# Nanobody design against a Sulfolobales nucleotidyl transferase domain protein

The target was a polymerase nucleotidyl transferase domain-containing protein from Sulfolobales.

Target sequence: MVKSKSAIESQKRMEELVRDTVYRLNERFPLREVYVFGSRARGDYKDTSDIDLIFVVDGMKDVGIIERMEAISPFIRGDVDFVVISPEEKEGHKLMKGARKVWGRGEGFLGLPVDRSD

Starting nanobody, numbered sequentially along the chain: EVQLVESGGGLVQPGGSLRLSCAASGRTSRIFVYGWFRQAPGKGRELVASIYGKAGFTYYPDSVEGRFTISRDNAKRMVYLQMNSLRAEDTAVYYCAARRNGYGPDDYQYWGQGTQVTVSS

Folding the sequences together gives this model.
């Protein structure tokens, strides 16, 4: 699929948003990994698409889903839809199917999936 | 900019049901939470349902849990409130509201104009 110029710039803008988000969260939470899911994981995003992220955070096992999201939301900027899971929840998690890792502790930023029209 | 427009309010008998709708338009990709609030005359606004993210995790206060259901249709950019087993104390103006990331639970940025629900014999 061929992306418009505005869609290509949107993906670059989303990479900057993800880097900034990881930096802010990593200062406050024991962040292990970040994955992208949805259209930006598949590569069929539009320039107006938000970015869908999974934050893998230590210590969330016994914290309710809404409570996790409310704890993190104050540190999120921009058009990010997200869920928060603990490392123990990764295996078998529905959203992990098709998700792509974009950051890992000790690995750094791995990049967002790019348009396959090259 | 986000715009919210409610519909579906009206007069209903106790024990009856209504479904409220909220059409969202504009830059809705920035919305983290949609909520339904209500305000009875002389009272403050209170949250009666909220729905988080595209995955649609929901919250209800005890006063409506089991009777009200919030849902959304992401493709149509619609948010709904199904209200069952209605009581006189549910009489209020109902507002659709939206909150983006970076704000706390008491700080919604976008509000509809409201739709009146009246529960009366």
């Amino acid at each position: 699929m061929v992306k418009s110029k505005s869609a290509i710039e949107s993906q670059k803008r989303m990479e900057e948003l993800v880097r900034d988000t990881v930096y802010r969260l990593n200062e406050r939470f024991p962040l292990r990994e970040v994955y992208v899911f949805g259209s930006r994981a598949r590569g069929d995003y539009k320039d107006t698409s938000d970015i869908d992220l999974i934050f893998v955070v230590d210590g969330m096992k016994d914290v309710g889903i809404i409570e996790r999201m409310e704890a993190i939301s104050p540190f999120i900027r921009g058009d990010v839809d997200f869920v928060v899971i603990s490392p123990e929840e990764k295996e078998g998690h529905k959203l992990m199917k098709g998700a792509r890792k974009v950051w890992g502790r000790g690995e750094g930023f791995l990049g967002l999936p790019v348009d396959r029209s090259d | 900019e986000v715009q919210l427009v409610e519909s579906g309010g009206g007069l209903v008998q106790p024990g009856g049901s209504l479904r409220l709708s909220c059409a969202a338009s504009g830059r809705t990709s920035r919305i983290f939470v949609y909520g339904w609030f209500r305000q009875a005359p002389g009272k403050g606004r209170e949250l009666v349902a909220s729905i988080y993210g595209k995955a649609g995790f929901t919250y209800y206060p005890d006063s409506v849990e089991g009777r009200f259901t919030i849902s959304r249709d992401n493709a149509k950019r619609m948010v709904y409130l199904q209200m069952n087993s209605l009581r006189a104390e549910d009489t209020a103006v109902y507002y659709c509201a939206a909150r983006r990331n970076g704000y706390g639970p008491d700080d919604y940025q976008y509000w509809g104009q409201g739709t009146q629900v009246t529960v009366s014999s």

All structures and effects described here were computed rather than measured, and real binding may differ.

## 1. Position 55

Leucine in place of Ala55, in the binder's CDR2, was predicted to improve binding. Alanine had made no consistent contact, whereas leucine reached the target's helical residue Leu95. The longer side chain probably helped by burying more hydrophobic surface, and this design became the baseline.

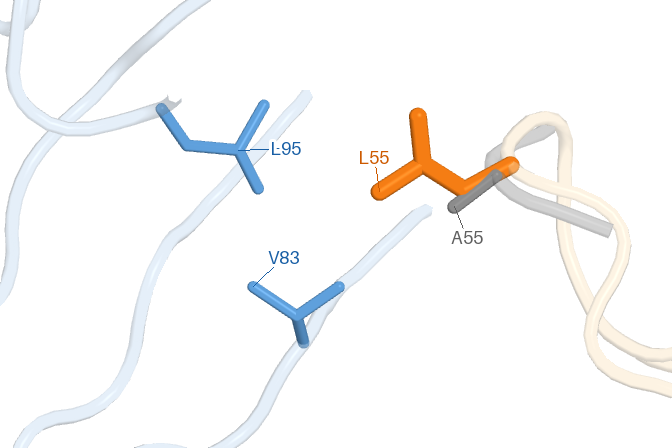
Leucine in place of Ala55 near target Val83 and Leu95, with the old side chain gray, the new one orange and target residues blue. The close-ups each come from a single predicted structure, whose polar contacts are dashed; the discussion ignores those that don't recur across predictions.

## 2. Position 52

Valine in place of Tyr52, also in CDR2, was predicted to impair binding. The tyrosine lay against the target's helical Ile66, Met69 and Glu70, hydrogen-bonding to the glutamate. Valine kept the hydrophobic partners but lost Glu70, suggesting that a short nonpolar side chain covers too little of this surface. Tyrosine stayed.

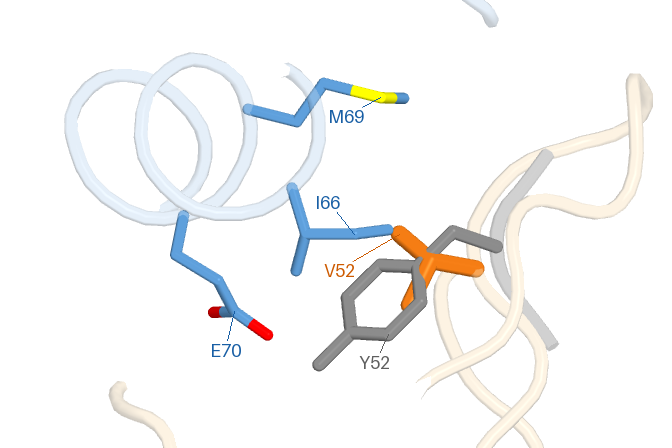
Valine in place of Tyr52, with target Ile66, Met69 and Glu70.

## 3. Position 101

With proline in place of Asn101 in CDR3, predicted binding was greatly impaired. Asparagine had hydrogen-bonded to target Ser73 and the backbone of Val80 while resting against Ile76. Proline, which cannot donate a hydrogen bond, kept only the Ile76 contact. The binder's Gly102 also lost its backbone bond to Ile76, and its Ser29 let go of target Asp79, so the disturbance seemed to spread. The substitution was dropped.

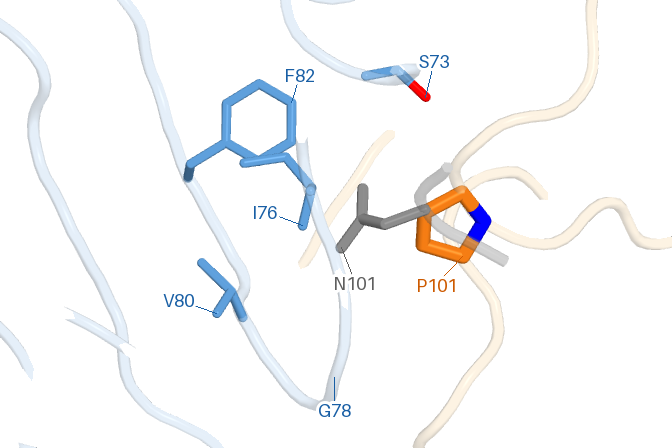
Proline in place of Asn101, with target Ser73, Ile76 and Val80.

## 4. Position 29

Aspartate in place of Ser29, in CDR1, impaired predicted binding. Serine had hydrogen-bonded to Asp79 in a target loop, and the substitution put a negative charge beside that carboxylate. Repulsion was the likely cost, though binder Asn101 also lost its bond to target Ser73. The baseline kept serine.

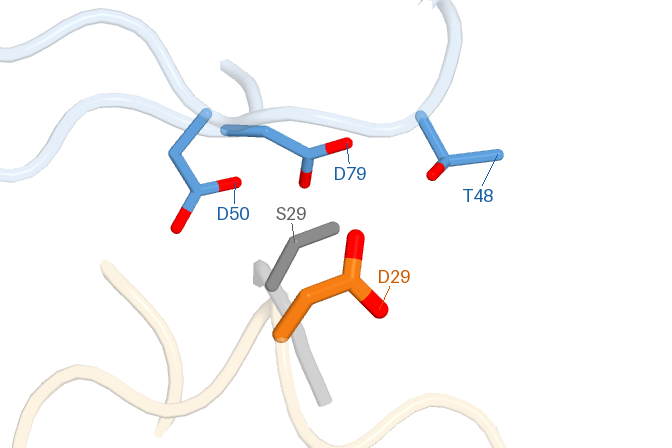
Aspartate in place of Ser29, with target Asp50 and Asp79.

## 5. Position 57

Histidine in place of Phe57, in CDR2, was predicted to leave binding essentially unchanged. Phenylalanine had covered a hydrophobic patch of target Ile65, Ile66, Met69 and Val83, while the smaller, more polar ring met only Ile65. The binder's Leu55 picked up Val83, which may have compensated. With no clear gain, phenylalanine was retained.

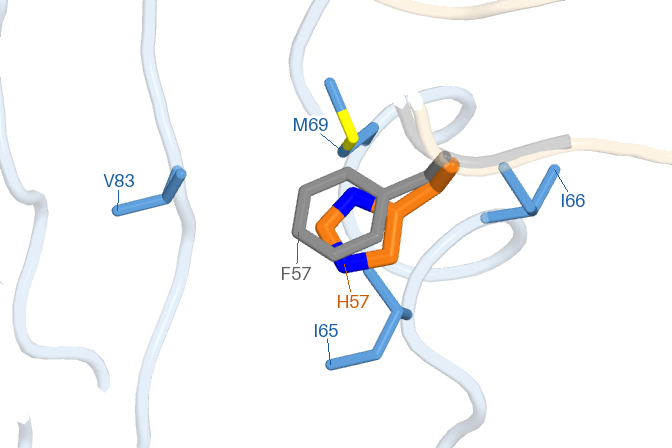
Histidine in place of Phe57, with target Ile65, Ile66, Met69 and Val83.

## 6. Positions 52, 54, 58 and 102

This trial combined phenylalanine in place of Tyr52, asparagine in place of Lys54, tryptophan in place of Thr58 and methionine in place of Gly102. Together they were predicted to impair binding severely, and the nanobody could not be placed reliably on the target.

In the baseline, Tyr52 bonded to target Glu70, Lys54 formed salt bridges with Asp50 and Asp52, and Gly102 paired its backbone with those of Ser73 and Ile76. Thr58 only grazed target Ile66. Losing the hydroxyl, losing the charge or adding bulk could each have mattered, but their effects could not be separated. None was kept.

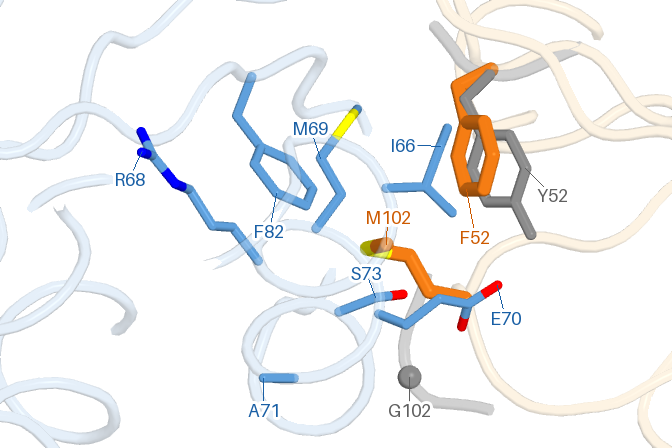
Methionine in place of Gly102 and phenylalanine in place of Tyr52, overlaid on the baseline pose near target Ile66, Met69, Glu70 and Ser73.

## 7. Position 32

A large impairment of binding was predicted for isoleucine in place of Phe32, in CDR1. The ring had spanned the target's helical Met69 and Ser73 and the strand residue Phe82. Isoleucine met only the strand, at Asp81 and Phe82. Its short, branched shape apparently could not bridge helix and strand, and it was discarded.

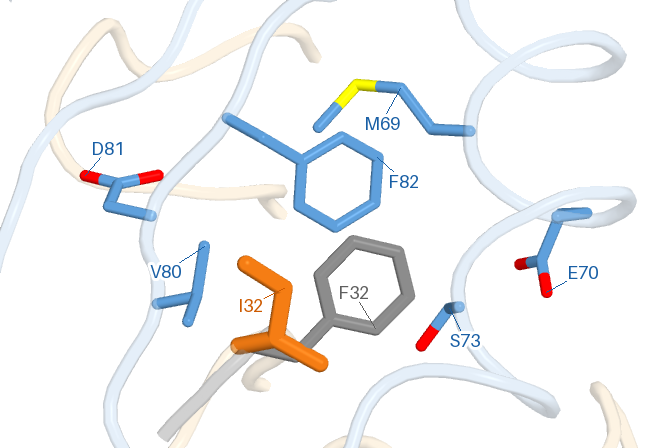
Isoleucine in place of Phe32, with target Met69, Ser73, Asp81 and Phe82.

## 8. Position 52

Histidine in place of Tyr52 was predicted to impair binding. It still lay against target Ile66 and Met69 and still hydrogen-bonded to Glu70, losing only the packing against that glutamate. The hydrogen bond alone therefore seemed insufficient, and tyrosine's larger ring probably contributed too. The baseline stood.

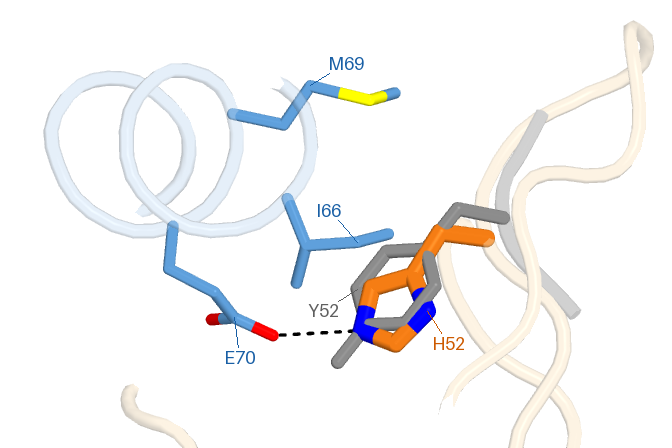
Histidine in place of Tyr52, with target Ile66, Met69 and Glu70.

## 9. Position 101

Predicted binding was impaired by leucine in place of Asn101. Leucine is similar in size and nestled against target Ser73, Ile76, Val80 and Phe82, but it gave up the hydrogen bonds to Ser73 and the Val80 backbone. Binder Gly102 again lost its bond to Ile76. Extra nonpolar contact apparently did not make up for leaving polar groups unpaired, and asparagine remained.

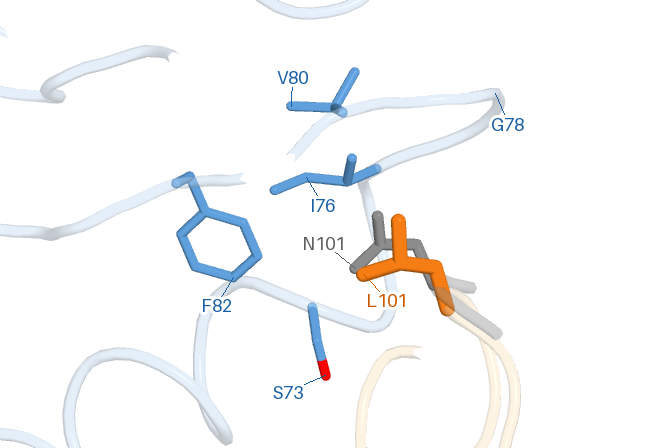
Leucine in place of Asn101, with target Ser73, Ile76, Val80 and Phe82.

## 10. Position 32

Methionine in place of Phe32 was predicted to impair binding, though less than isoleucine had. It held the target helix at Met69 and Ser73 but lost Phe82, and the hydrogen bonds of the binder's CDR3 rearranged nearby. Each replacement had thus kept only one side of the site, suggesting that the broad ring was needed to engage both. Phenylalanine stayed.

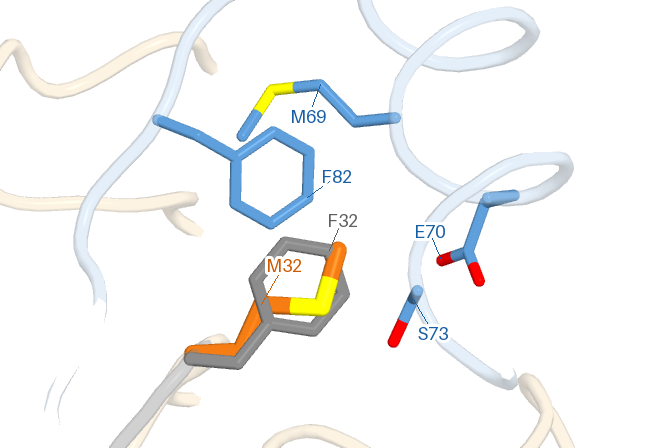
Methionine in place of Phe32, with target Met69, Ser73 and Phe82.

## 11. Position 52

For isoleucine in place of Tyr52, the prediction was a severe impairment of binding. Like valine, it kept target Ile66 and Met69 and lost Glu70. In addition, binder Lys54 lost its salt bridge to Asp50, and Ser29 its bond to Asp79. Those wider losses may explain why it fared worse than valine, and it was not adopted.

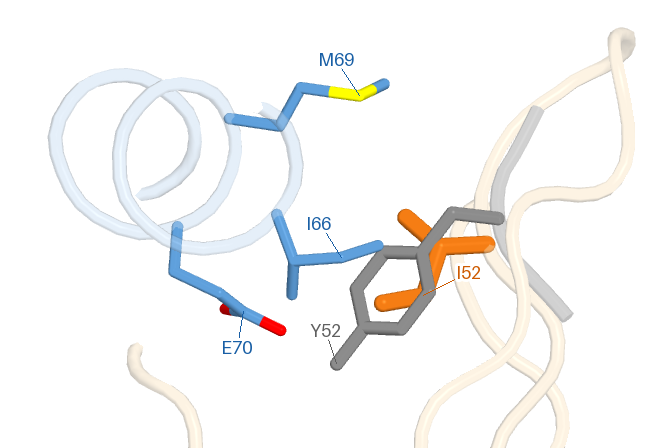
Isoleucine in place of Tyr52, with target Ile66, Met69 and Glu70.

## 12. Positions 52, 54, 55 and 103

Lysine in place of Tyr52, proline in place of both Lys54 and Leu55, and phenylalanine in place of Tyr103 were together predicted to impair binding greatly. No dependable arrangement of the complex emerged.

The substitutions removed the ring on the target helix, the charge facing Asp50 and Asp52, and the leucine that reached Leu95. Consecutive prolines may also have distorted CDR2. Binder Tyr103 had only brushed target Ser73 and Pro74. No single substitution could be blamed, and the set was dropped.

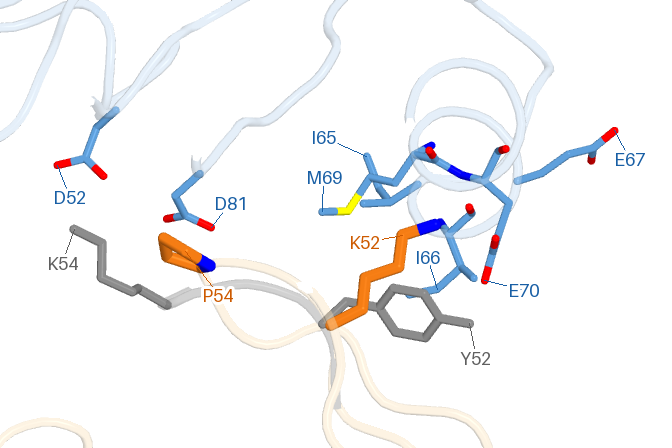
Proline in place of Lys54 and lysine in place of Tyr52, overlaid on the baseline pose near target Asp52, Ile66, Glu70 and Asp81.

## 13. Position 30

Serine in place of Arg30, in CDR1, was predicted to improve binding. Arginine had formed a salt bridge with target Asp79. Serine instead sat against that residue and hydrogen-bonded to it, while binder Ser29 lost its packing there. Exposed salt bridges often contribute little, and a short side chain has less freedom to lose on binding, which may explain the gain. This became the baseline.

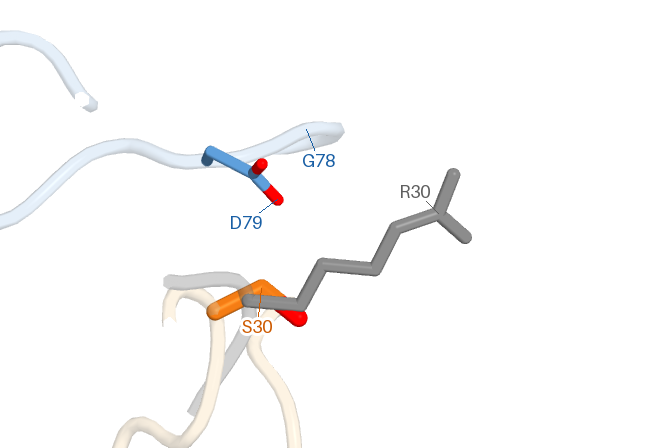
Serine in place of Arg30, with target Gly78 and Asp79.

## 14. Position 102

Leucine in place of Gly102, in CDR3, drastically impaired predicted binding, leaving the nanobody without a credible position on the target. Glycine had hydrogen-bonded, backbone to backbone, with target Ser73 and Ile76, where the helix gives way to a loop. So close an approach probably left no room for leucine, and glycine was retained.

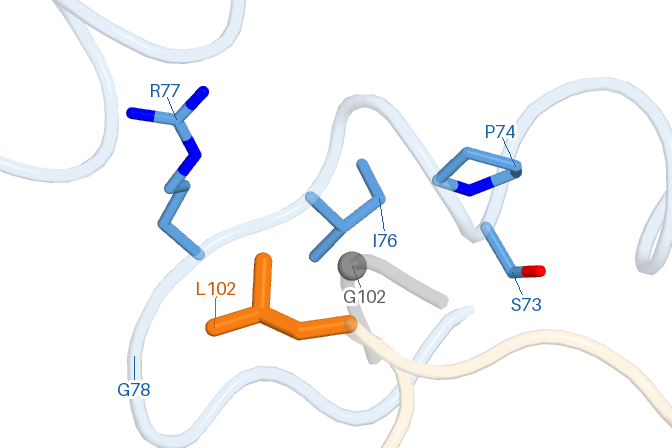
Leucine in place of Gly102, with target Ser73, Pro74, Ile76 and Arg77.

## 15. Position 29

No appreciable change in binding was predicted for proline in place of Ser29. The serine's hydrogen bond to target Asp79 gave way to a glancing contact, but binder Ser30 gained a backbone bond to Asp79 and Phe32 reached Glu70. These changes may have balanced out. Losing the hydroxyl seemed tolerable here, although the baseline stayed as it was.

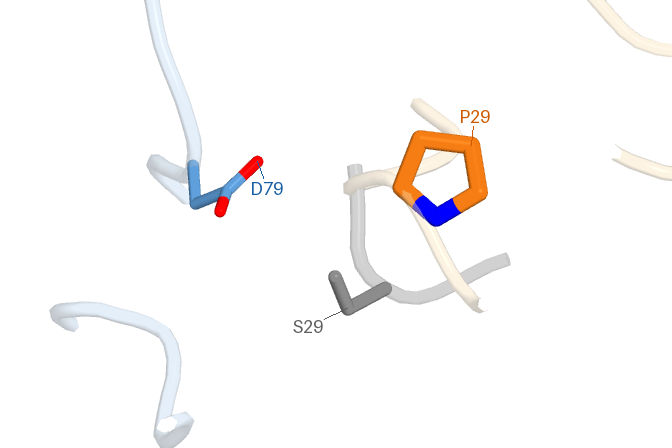
Proline in place of Ser29, with target Asp79.

## 16. Position 101

Proline in place of Asn101, now on the baseline carrying Ser30, was predicted to impair binding, though less severely than in trial 3. The hydrogen bonds to target Ser73 and Val80 disappeared again, as did binder Gly102's bond to Ile76. This time CDR1 kept its hold on Asp79, which may have softened the loss. Asparagine stayed.

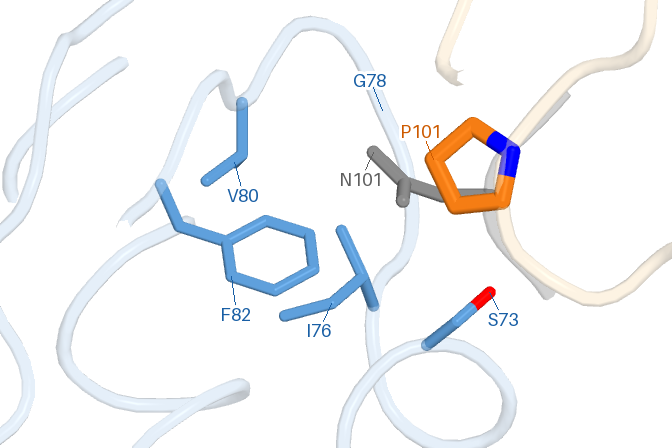
Proline in place of Asn101, with target Ser73, Ile76 and Val80.

## 17. Position 102

Valine in place of Gly102 was predicted to impair binding severely. As with leucine, no convincing complex was found, so the backbone pairing with target Ser73 and Ile76 could not be traced. Even this smaller side chain may have been too bulky, or the loop may need a conformation that suits only glycine. The baseline was unchanged.

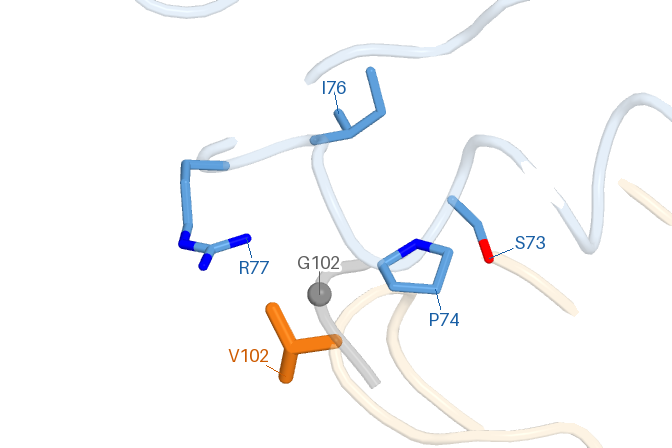
Valine in place of Gly102, with target Ser73, Pro74, Ile76 and Arg77.

## 18. Positions 29, 57, 58 and 59

Proline in place of Ser29, tyrosine in place of Phe57, proline in place of Thr58 and histidine in place of Tyr59 were together predicted to improve binding.

Tyr57 covered the same target patch as phenylalanine: Ile65, Ile66, Met69 and Val83. Pro58, like threonine, only skimmed Ile66, and His59 now did so too. Pro29 gave up the bond to Asp79, while binder Ser30 gained one to the Val80 backbone and Phe32 reached Glu70. The prolines may have steadied the loops, but Pro29 alone had been neutral and the others were not tried singly, so the gain belonged to the set. All four entered the baseline.

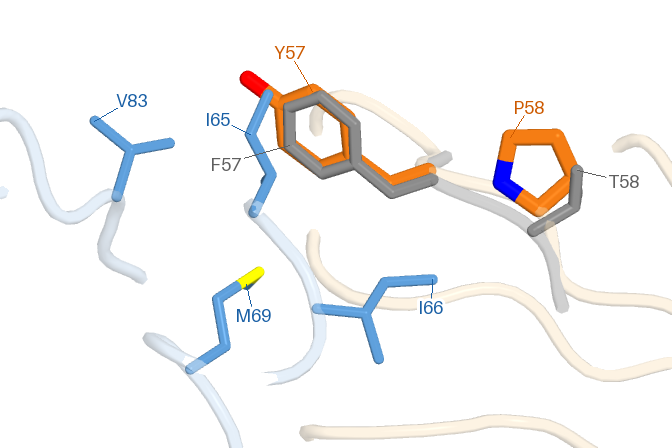
Tyrosine in place of Phe57 and proline in place of Thr58, with target Ile65, Ile66, Met69 and Val83.

## 19. Position 57

With isoleucine in place of Tyr57, binding was predicted to be impaired. Isoleucine kept target Ile65 and Ile66 but lost Met69 and Val83. Lost contacts alone did not explain this, since histidine had shed more on an earlier baseline without penalty. A flat ring may simply suit the position better than a branched chain. Tyrosine was kept.

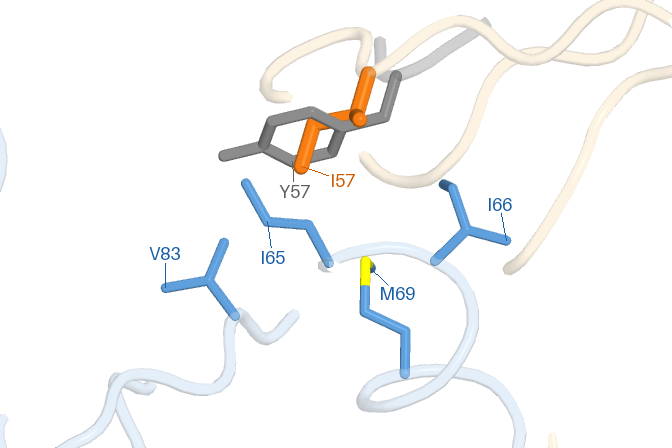
Isoleucine in place of Tyr57, with target Ile65, Ile66, Met69 and Val83.

## The resulting design

The best design came from trial 18 and carried Pro29, Ser30, Leu55, Tyr57, Pro58 and His59. It was predicted to bind far better than the starting nanobody, with a confidently modelled interface.

Final sequence: EVQLVESGGGLVQPGGSLRLSCAASGRTPSIFVYGWFRQAPGKGRELVASIYGKLGYPHYPDSVEGRFTISRDNAKRMVYLQMNSLRAEDTAVYYCAARRNGYGPDDYQYWGQGTQVTVSS

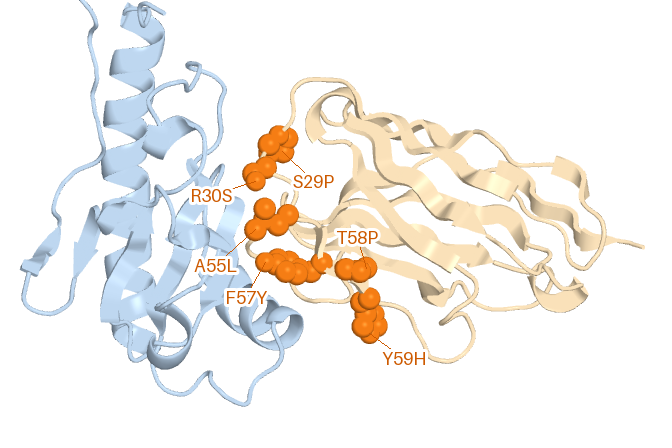
The final complex, with the target pale blue, the binder pale orange and side chains that differ from the start as orange spheres.

## What the predictions favor against this target

Along the target helix from Ile65 to Ser73, the predictions favor aromatic side chains. The binder's Phe32 bridged that helix and Phe82, and Tyr52 combined broad packing with a hydrogen bond to Glu70. Position 57 accepted several rings, while leucine at 55 extended the hydrophobic contact to target Leu95.

The target's acidic residues were met by polar and positive partners. Binder Lys54 paired with Asp50 and Asp52, and Arg99 with Glu70, though neither was tested alone. A positive charge was not always best: beside target Asp79, serine at 30 was favored over arginine, and in the final model it also bonded to Asp50 and the Val80 backbone.

In CDR3, the predictions favor asparagine at 101, for its hydrogen bonds to target Ser73 and Val80, and glycine at 102, for a close backbone approach to Ser73. They argue against aliphatic replacements at binder positions 32, 52 and 57, a negative charge at 29, a nonpolar residue at 101 and added bulk at 102.